# Editing a nanobody against a Colwellia PDZ domain-containing protein

The surface covered by the nanobody comprised a lysine-rich loop, adjoining strands, a second loop and a helix. It belonged to a PDZ domain-containing protein from an unclassified Colwellia. All structures and outcomes described here came from computation, and none from experiment.

Target sequence: MQYRKKLVILLFVLFSVNSFAGDKKIKIGVTWDYTASGFFSPEVDELIVNKVIANSPAEKAGLKVGDKVLSLEGCNIPGCPASKVKGYLKSDSGTELHLVIENNKGVVENLMITVG

Starting nanobody (VHH): QVQLQESGGGLVQAGGSLRLSCAVSGSISSVKDMDWYRQAPGKQRELVASLFVGIGTDYADSVKGRFTITRDNAKNTVYLQMNSLKPEDTAVYYCHADNGFDSVYVGEDDYWGQGTQVTVSS

The two are predicted to dock like this:
């Protein structure tokens, strides 16, 4: 007996006007511990991964809790201005961010995160 | 969610002073840094002042020495003290907050107030 179900249920549905308050799509999926210094135009001294959200772009790129960022888009840490770090980490969806990190075993790795 | 409510705008003569306030409510623990932006008619919105909590401040060159951003943690309020005002400071001023460097969910990285008008007459 041959069986072929392709059903399209129709679905209309409907709509929602239930507003979505914005889908909860993961952007990078990371939170940071950081320090910075300089009274005016601060520079980042240390940027360390605090949390990585499961199934996030950060996790897929291999970023792990405790990783220390040495460079973000070629901007070296320590020394990168805080405003530049923020701009990179708040980049639009689809942006490829290149990081150099040192993991907690002291190994330096190059990672690329595609912002979600 | 976080809500931002600006107040303190108005009409002032050139050379005068105004203090804008931005009250922060809601999920306040997700707010790490605060900024003020402004937008004059026909111009792009521009950053005026930033406060990086626990670190320091940054200002646009056009307002350095005249504007000061401060925060009152007990009131969950950020201020912009604007001194020596000039007609070119006329704009809608917007409070902005973000979670610092955190970038977790789309649409939850930052929050904006509704804006408050500042008009500086000559």
């Amino acid at each position: 007996m041959q069986y072929r179900k392709k059903l399209v249920i129709l679905l209309f549905v409907l709509f929602s006007v239930n507003s979505f308050a914005g889908d909860k799509k993961i952007k990078i999926g990371v939170t940071w511990d950081y320090t910075a210094s300089g009274f005016f135009s601060p520079e980042v001294d240390e940027l360390i991964v605090n949390k990585v959200i499961a199934n996030s772009p950060a996790e897929k790129a291999g970023l792990k809790v405790g990783d220390k960022v040495l460079s973000l888009e070629g901007c070296n840490i320590p020394g990168c201005p805080a405003s530049k770090v923020k701009g990179y980490l708040k980049s639009d969806s689809g942006t490829e961010l290149h990081l150099v990190i040192e993991n907690n075993k002291g190994v330096v790795e190059n990672l690329m995160i595609t912002v979600g | 969610q976080v809500q931002l409510q600006e107040s303190g705008g108005g009409l002032v003569q050139a050379g005068g002073s105004l203090r804008l306030s931005c009250a922060v409510s809601g999920s306040i623990s997700s707010v790490k840094d605060m900024d003020w932006y402004r937008q004059a008619p026909g111009k792009q919105r521009e950053l005026v002042a930033s406060l990086f909590v626990g670190i320091g401040t940054d200002y646009a060159d056009s307002v350095k020495g005249r504007f000061t951003i401060t925060r009152d943690n007990a009131k969950n309020t950020v201020y912009l003290q604007m001194n020596s005002l000039k007609p070119e400071d006329t704009a809608v001023y917007y409070c902005h907050a973000d979670n610092g460097f955190d970038s977790v969910y789309v649409g939850e990285d930052d929050y904006w107030g509704q804006g408050t008008q500042v008009t500086v007459s000559s």

Residues were numbered sequentially along each chain, without an antibody numbering scheme. At the start, the binder's CDR3 ran along target residues K24 to W32 and set F101 among nonpolar side chains between the strands and the helix. CDR2 met the target loop from F39 to P42, and D33 of CDR1 paired with K86 on the target helix. Each design was made from the running best and compared with it.

## 1. D109H

In silico, D109H raised affinity for the target. The aspartate, in CDR3, had only grazed target K90, and the histidine made no lasting contact, so the contacts did not explain the gain. This design became the running best.

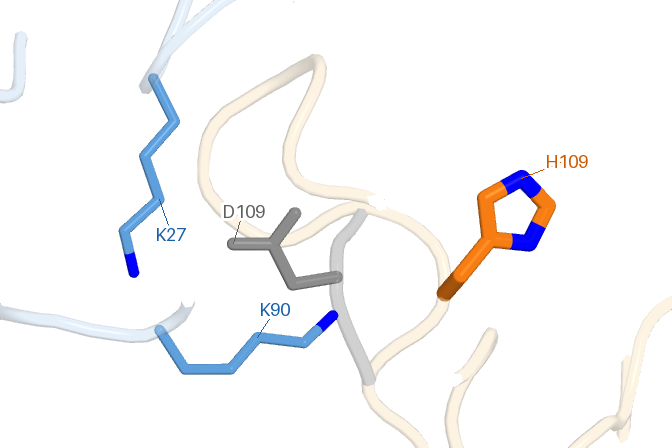
D109H near target K27 and K90, with the old side chain in gray, the new one in orange and target residues in blue. Dashes in these pictures mark polar contacts in a single prediction; only those that persist from model to model count as bonds in the text.

## 2. T57D

Carrying T57D, the modelled complex appeared less stable than the running best. In CDR2, T57 had formed backbone-to-backbone hydrogen bonds with target F39 and S41, whereas aspartate kept only the link to F39. The β-branched threonine may have better supported the extended conformation that this pairing required.

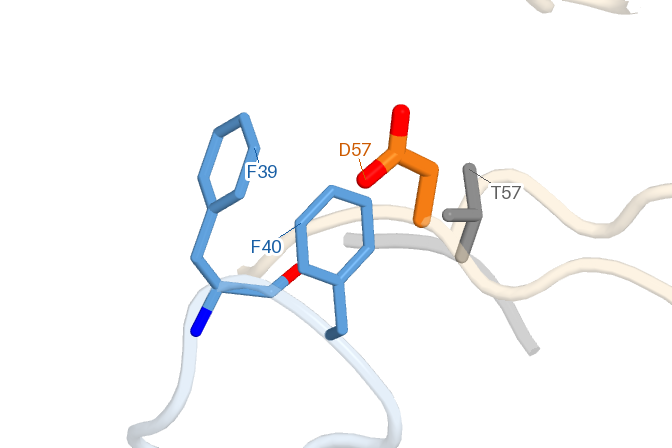
T57D beside target F39 and F40.

## 3. V106E

Under V106E, predicted affinity for the target went down. Like the valine, the glutamate in CDR3 paired its backbone with target K25 and packed against K25 and K27. It gained no salt bridge despite these positive neighbours, and the unchanged contacts left the loss unexplained.

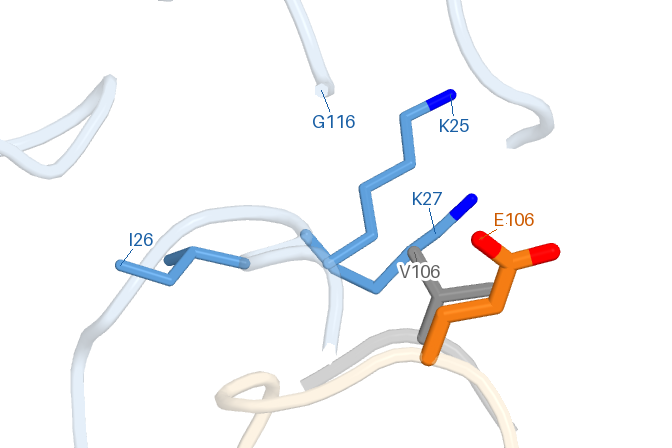
V106E with target K25, I26, K27 and G116.

## 4. V104G+V106S

With V104G+V106S, predicted binding came out about equal to the running best, which was retained. Both CDR3 positions kept their backbone bonds to target K27 and K25, although packing against target I53 and K25 disappeared. Binder S103 also rearranged its bonding to target I28 and lost its bond to L89. This stretch probably depended more on its main chain than on the valine side chains.

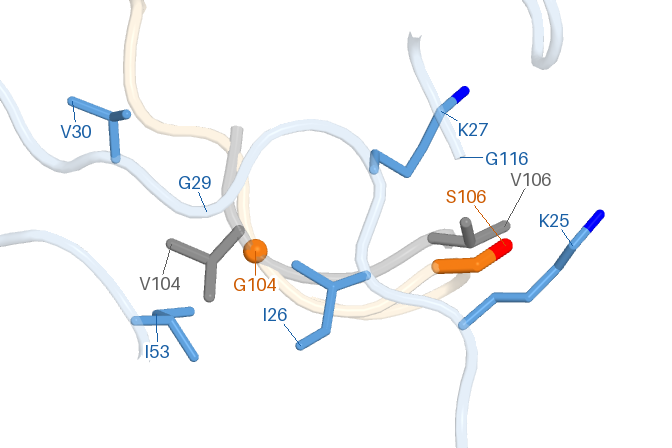
V104G+V106S with target residues including K25, K27 and I53.

## 5. D98Y

D98Y was computed to lower affinity for the target. The CDR3 aspartate had formed a salt bridge with target K86, while tyrosine merely packed against K86 and K90. Binder D33 also lost its salt bridge to K86, and binder N99 its hydrogen bond to K90. Aromatic packing apparently could not replace these polar interactions with the helix.

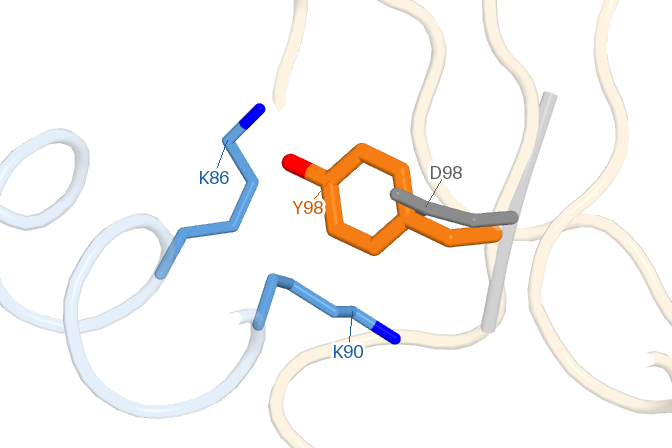
D98Y beside target K86 and K90.

## 6. D35E+D98E

Carrying D35E+D98E, the complex was predicted to be less stable than the running best. Positions 35 in CDR1 and 98 in CDR3 formed salt bridges with target K86 both before and after, and binder E98 and D33 added packing against it. No lost contact accounted for the result. The longer, more flexible glutamates may have been costlier to hold in place, though neither edit was tested alone.

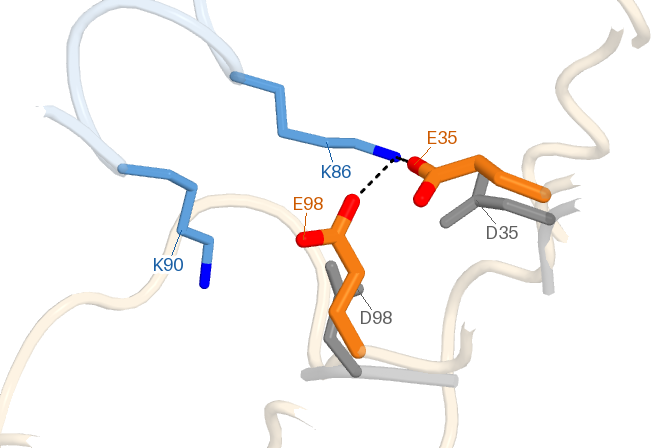
D35E+D98E with target K86 and K90.

## 7. D33Q+F52W

Under D33Q+F52W, predicted affinity held roughly steady, and the pair was not carried forward. Glutamine replaced the salt bridge to target K86 with a hydrogen bond and packing. In CDR2, tryptophan kept the phenylalanine's contacts with target P42 and A82 but exchanged S83 for K86, while binder Y59 gained packing on target F40. The charge at position 33 seemed dispensable, at least in this combination.

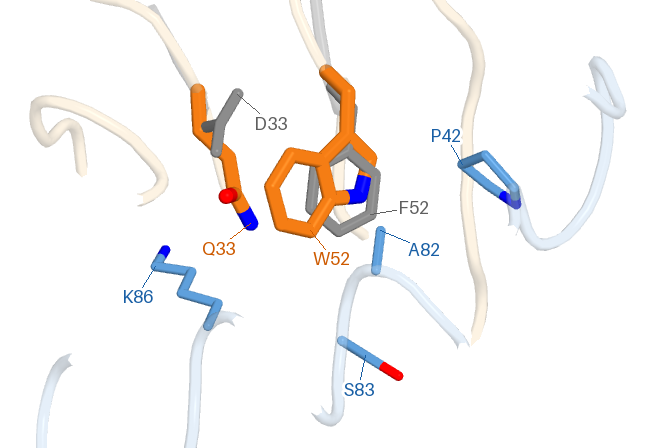
D33Q+F52W with target P42, A82, S83 and K86.

## 8. D102N

With D102N, modelled binding was about as strong as for the running best, which stayed in place. Like aspartate, asparagine at this CDR3 position packed on target T31, hydrogen-bonded to the backbone of W32 and kept a backbone bond with K90. The two side chains are nearly identical in shape, which suggested that geometry mattered more here than charge.

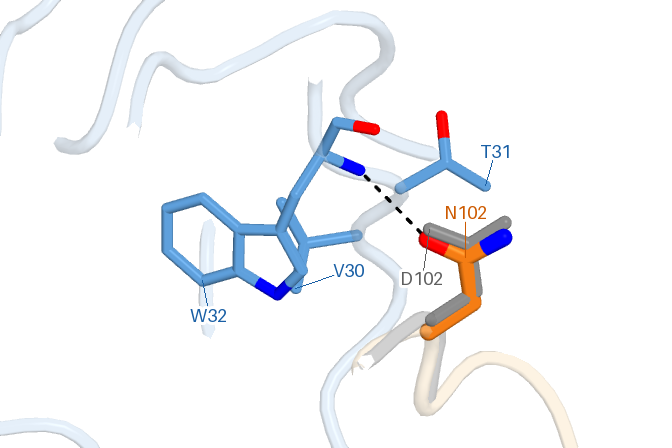
D102N beside target V30, T31 and W32.

## 9. G56S

In silico, G56S sharply lowered affinity for the target. The CDR2 glycine had lain in marginal contact with target F39 and P42. Serine packed on P42, but neighbouring binder I55 lost its packing against target Y34, A36 and P42. Glycine takes little room and permits unusual backbone angles, so even a small side chain may have distorted the loop.

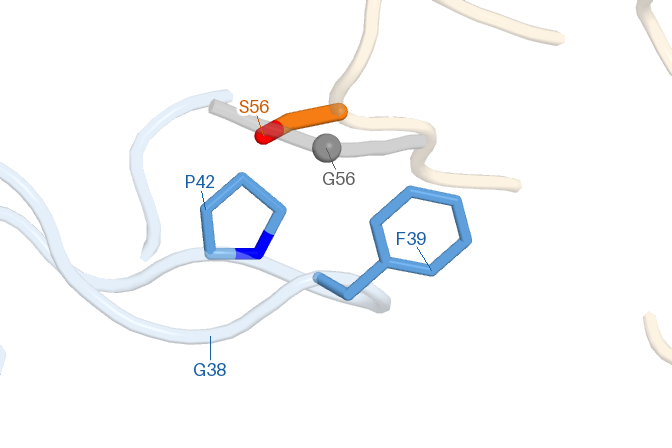
G56S with target G38, F39 and P42.

## 10. D102E+Y105K

Carrying D102E+Y105K, the modelled complex appeared much less stable than the running best. Glutamate still packed on target T31 but lost the hydrogen bond to the W32 backbone. Lysine gave up the tyrosine's packing on target K24 and I26 and only brushed that already positive loop. Binder S103 also lost its backbone pairing with target V30. Either CDR3 edit could have been responsible.

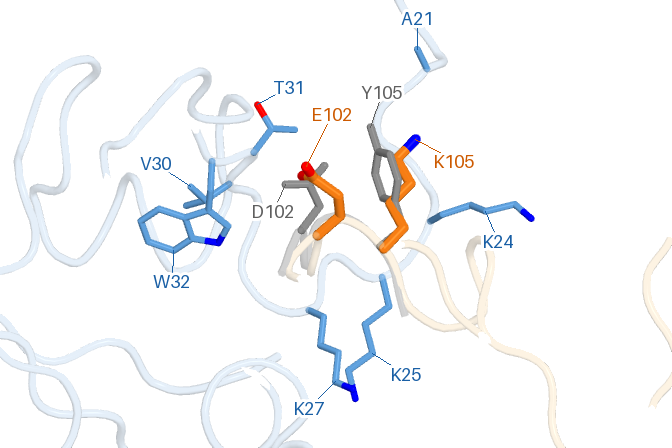
D102E+Y105K with target residues including K24, K27, T31 and W32.

## 11. D33K

Under D33K, computed affinity for the target fell. The salt bridge to target K86 gave way to no persistent contact. Binder D35 lost its bridge to K86 too, and binder F52 left target P42 and A82. New contacts, from binder L47 and D58 to target F39 and from binder D110 to K86, did not compensate. Repulsion between the new lysine and K86 was a plausible cause.

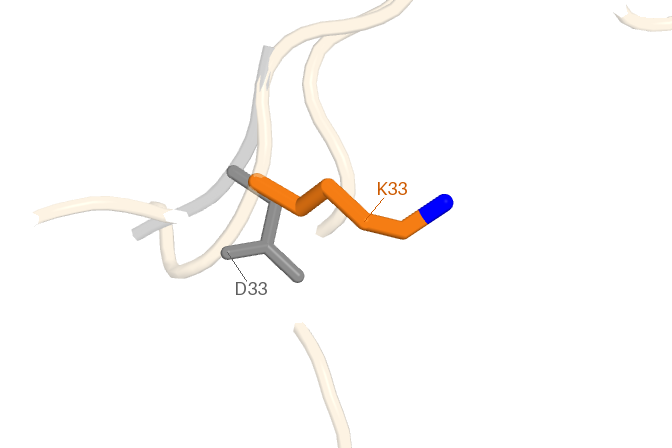
D33K, with the old binder laid onto the new pose and no target residue close enough to be drawn.

## 12. D102F

With D102F, predicted binding came out far weaker than for the running best. Phenylalanine retained packing on target T31 but none of the aspartate's hydrogen bonds to W32 and K90, and binder S103 lost its backbone pairing with target I28. Set beside the asparagine and glutamate designs, this pointed to a need for a short polar side chain that could bond to the W32 backbone.

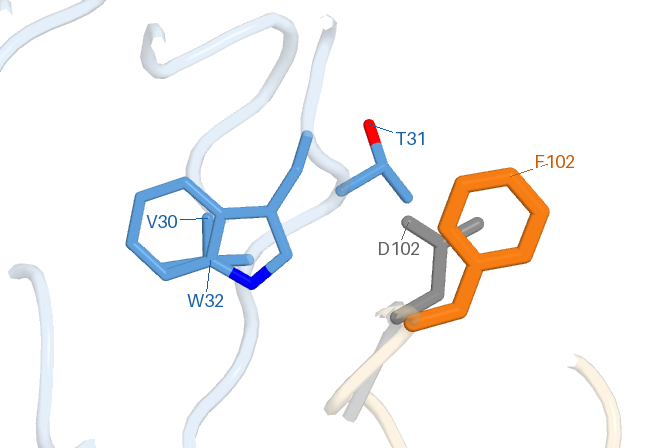
D102F beside target V30, T31 and W32.

## 13. F52G+D58Y

F52G+D58Y was expected to lower affinity substantially. Glycine removed the CDR2 ring that had packed on target P42, A82 and S83. Tyrosine abandoned the aspartate's hydrogen bond and packing with target S41 and scarcely reached F40. The binder shifted, breaking the backbone bonds from its T57 to target F39 and S41 and the salt bridge from its D35 to target K86. The effects of the two edits could not be separated.

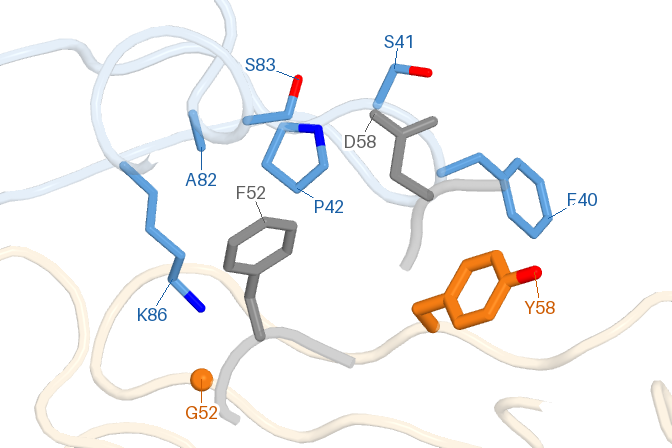
F52G+D58Y with target residues including F40, S41, P42 and A82.

## 14. D33F+D110R

Carrying D33F+D110R, the modelled complex appeared more stable than the running best. Phenylalanine traded the salt bridge for packing on target A82 and K86, whose long aliphatic stem can support a ring. In CDR3, where D110 had made no steady contact, arginine packed on target K90 and hydrogen-bonded to its backbone.

Binder F52 left target S83 and took over Y34 and A36 from binder I55, while binder E108 gained packing on target K24. The added contact surface probably helped, although neither edit could be credited alone. Both joined D109H in the new running best.

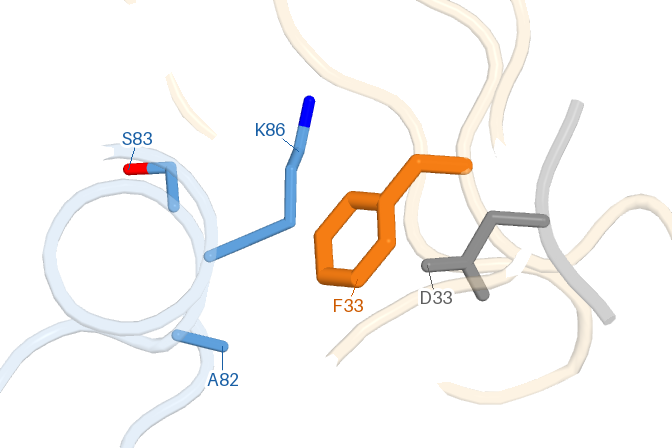
D33F beside target A82, S83 and K86.

## 15. D58W+F101W

Under D58W+F101W, predicted affinity dropped steeply, and the binder could no longer be placed with confidence. D58 had hydrogen-bonded to target S41 and S83, and F101 had been enclosed by target W32, Y34, V44, A82, V85, K86 and L89. Tryptophan may have been too bulky at either site, but no reliable structure was available to show which.

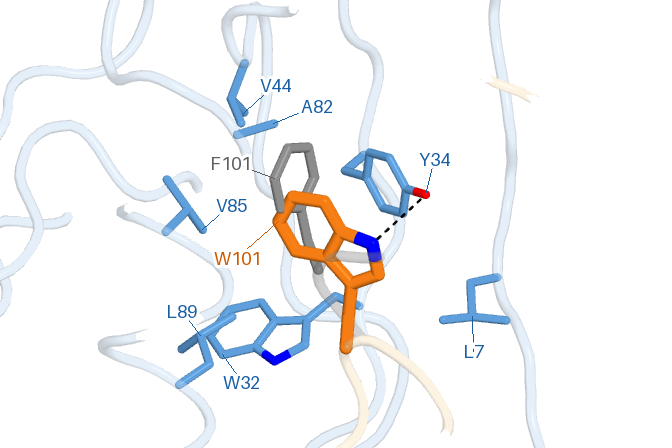
F101W with target residues including W32, Y34, V44, V85 and L89.

## 16. G100F

With G100F, computed binding was much weaker than for the running best. The CDR3 glycine's backbone bond to target K90 was replaced by packing on target Y34, a contact that binder F52 lost. Binder S103 lost its pairing with target V30 and binder E108 its packing on K24, although binder D98 gained a salt bridge to K90. The ring probably crowded the site and disturbed the path of CDR3.

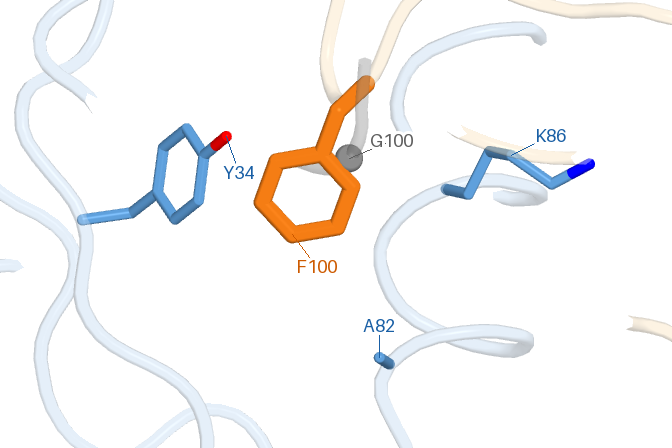
G100F with target Y34, A82 and K86.

## 17. F101V

In silico, F101V greatly lowered affinity and left no reliable binding arrangement. The phenylalanine had filled the largely hydrophobic pocket between the target's strands and helix, with a backbone bond to target W32. Valine was presumably too small to fill it. Together with the tryptophan-containing design, this suggested an anchor with a narrow tolerance for size.

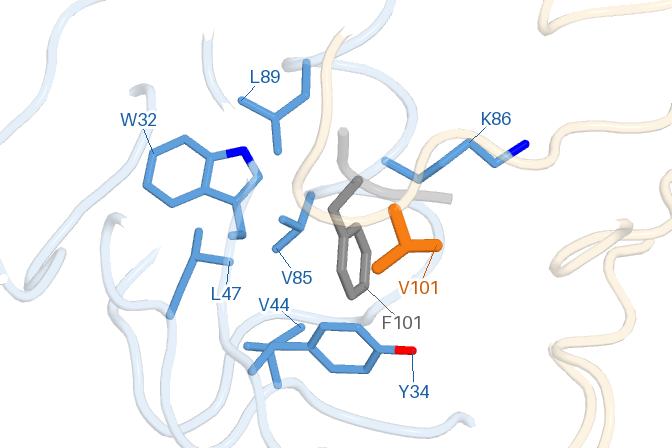
F101V laid onto the earlier design's pose, among target residues including W32, Y34, L47 and L89.

## 18. H109D

Carrying H109D, the complex was predicted to be more stable than the running best. Histidine had made no lasting contact, whereas aspartate now formed salt bridges with target K27 and K90 and packed on K90. The edit was kept, reversing the first one. Aspartate had hardly engaged the target in the starting design, so its value seemed to depend on context, perhaps on the neighbouring binder R110.

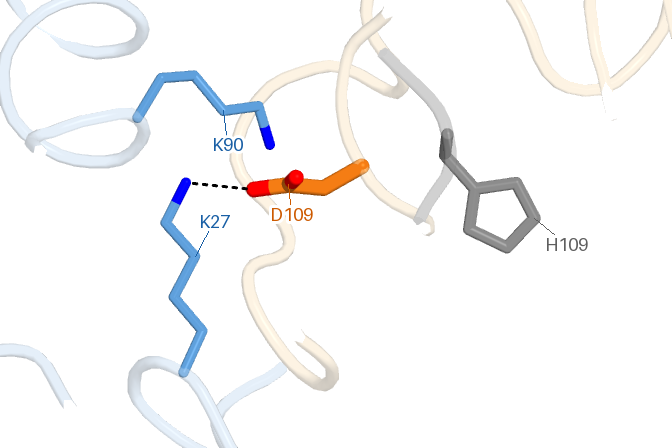
H109D between target K27 and K90.

## The final design and the target's preferences

The best design overall differed from the start only by D33F+D110R. Its interface was modelled with confidence, and its predicted binding was far stronger than that of the starting nanobody.

Final nanobody: QVQLQESGGGLVQAGGSLRLSCAVSGSISSVKFMDWYRQAPGKQRELVASLFVGIGTDYADSVKGRFTITRDNAKNTVYLQMNSLKPEDTAVYYCHADNGFDSVYVGEDRYWGQGTQVTVSS

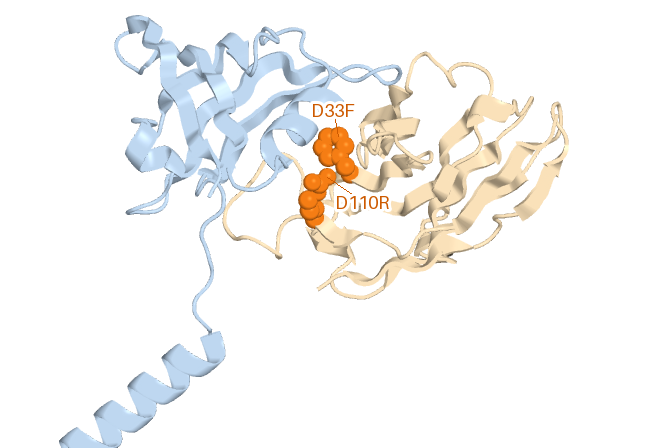
The final complex, with the target in pale blue, the binder in pale orange and the side chains that differ from the start as orange spheres.

The predictions favored a CDR3 anchored by F101 in the pocket lined by target W32, Y34, V44, L47, V85 and L89. Beside it they preferred glycine at binder position 100 and aspartate or asparagine at 102. Binder residues 103 to 106 paired with the target backbone, with Y105 packed against the lysine-rich loop and smaller side chains tolerated at 104 and 106. In CDR2, the models favored an aromatic residue at 52, glycine at 56, threonine at 57 and aspartate at 58.

The target's lysines were best served by a mixture of charge and packing. Binder D35 and D98 paired with target K86, while F33 together with R110 added packing on the helix, and in that setting binder D109 bridged target K27 and K90.

The predictions argued against lysine at binder position 33, replacing the glycines at 56 and 100, resizing F101, putting bulk at 98 or 102, and lengthening the aspartates around target K86. Nor did they reward acid indiscriminately, since both T57D and V106E weakened predicted binding despite the target's many lysines.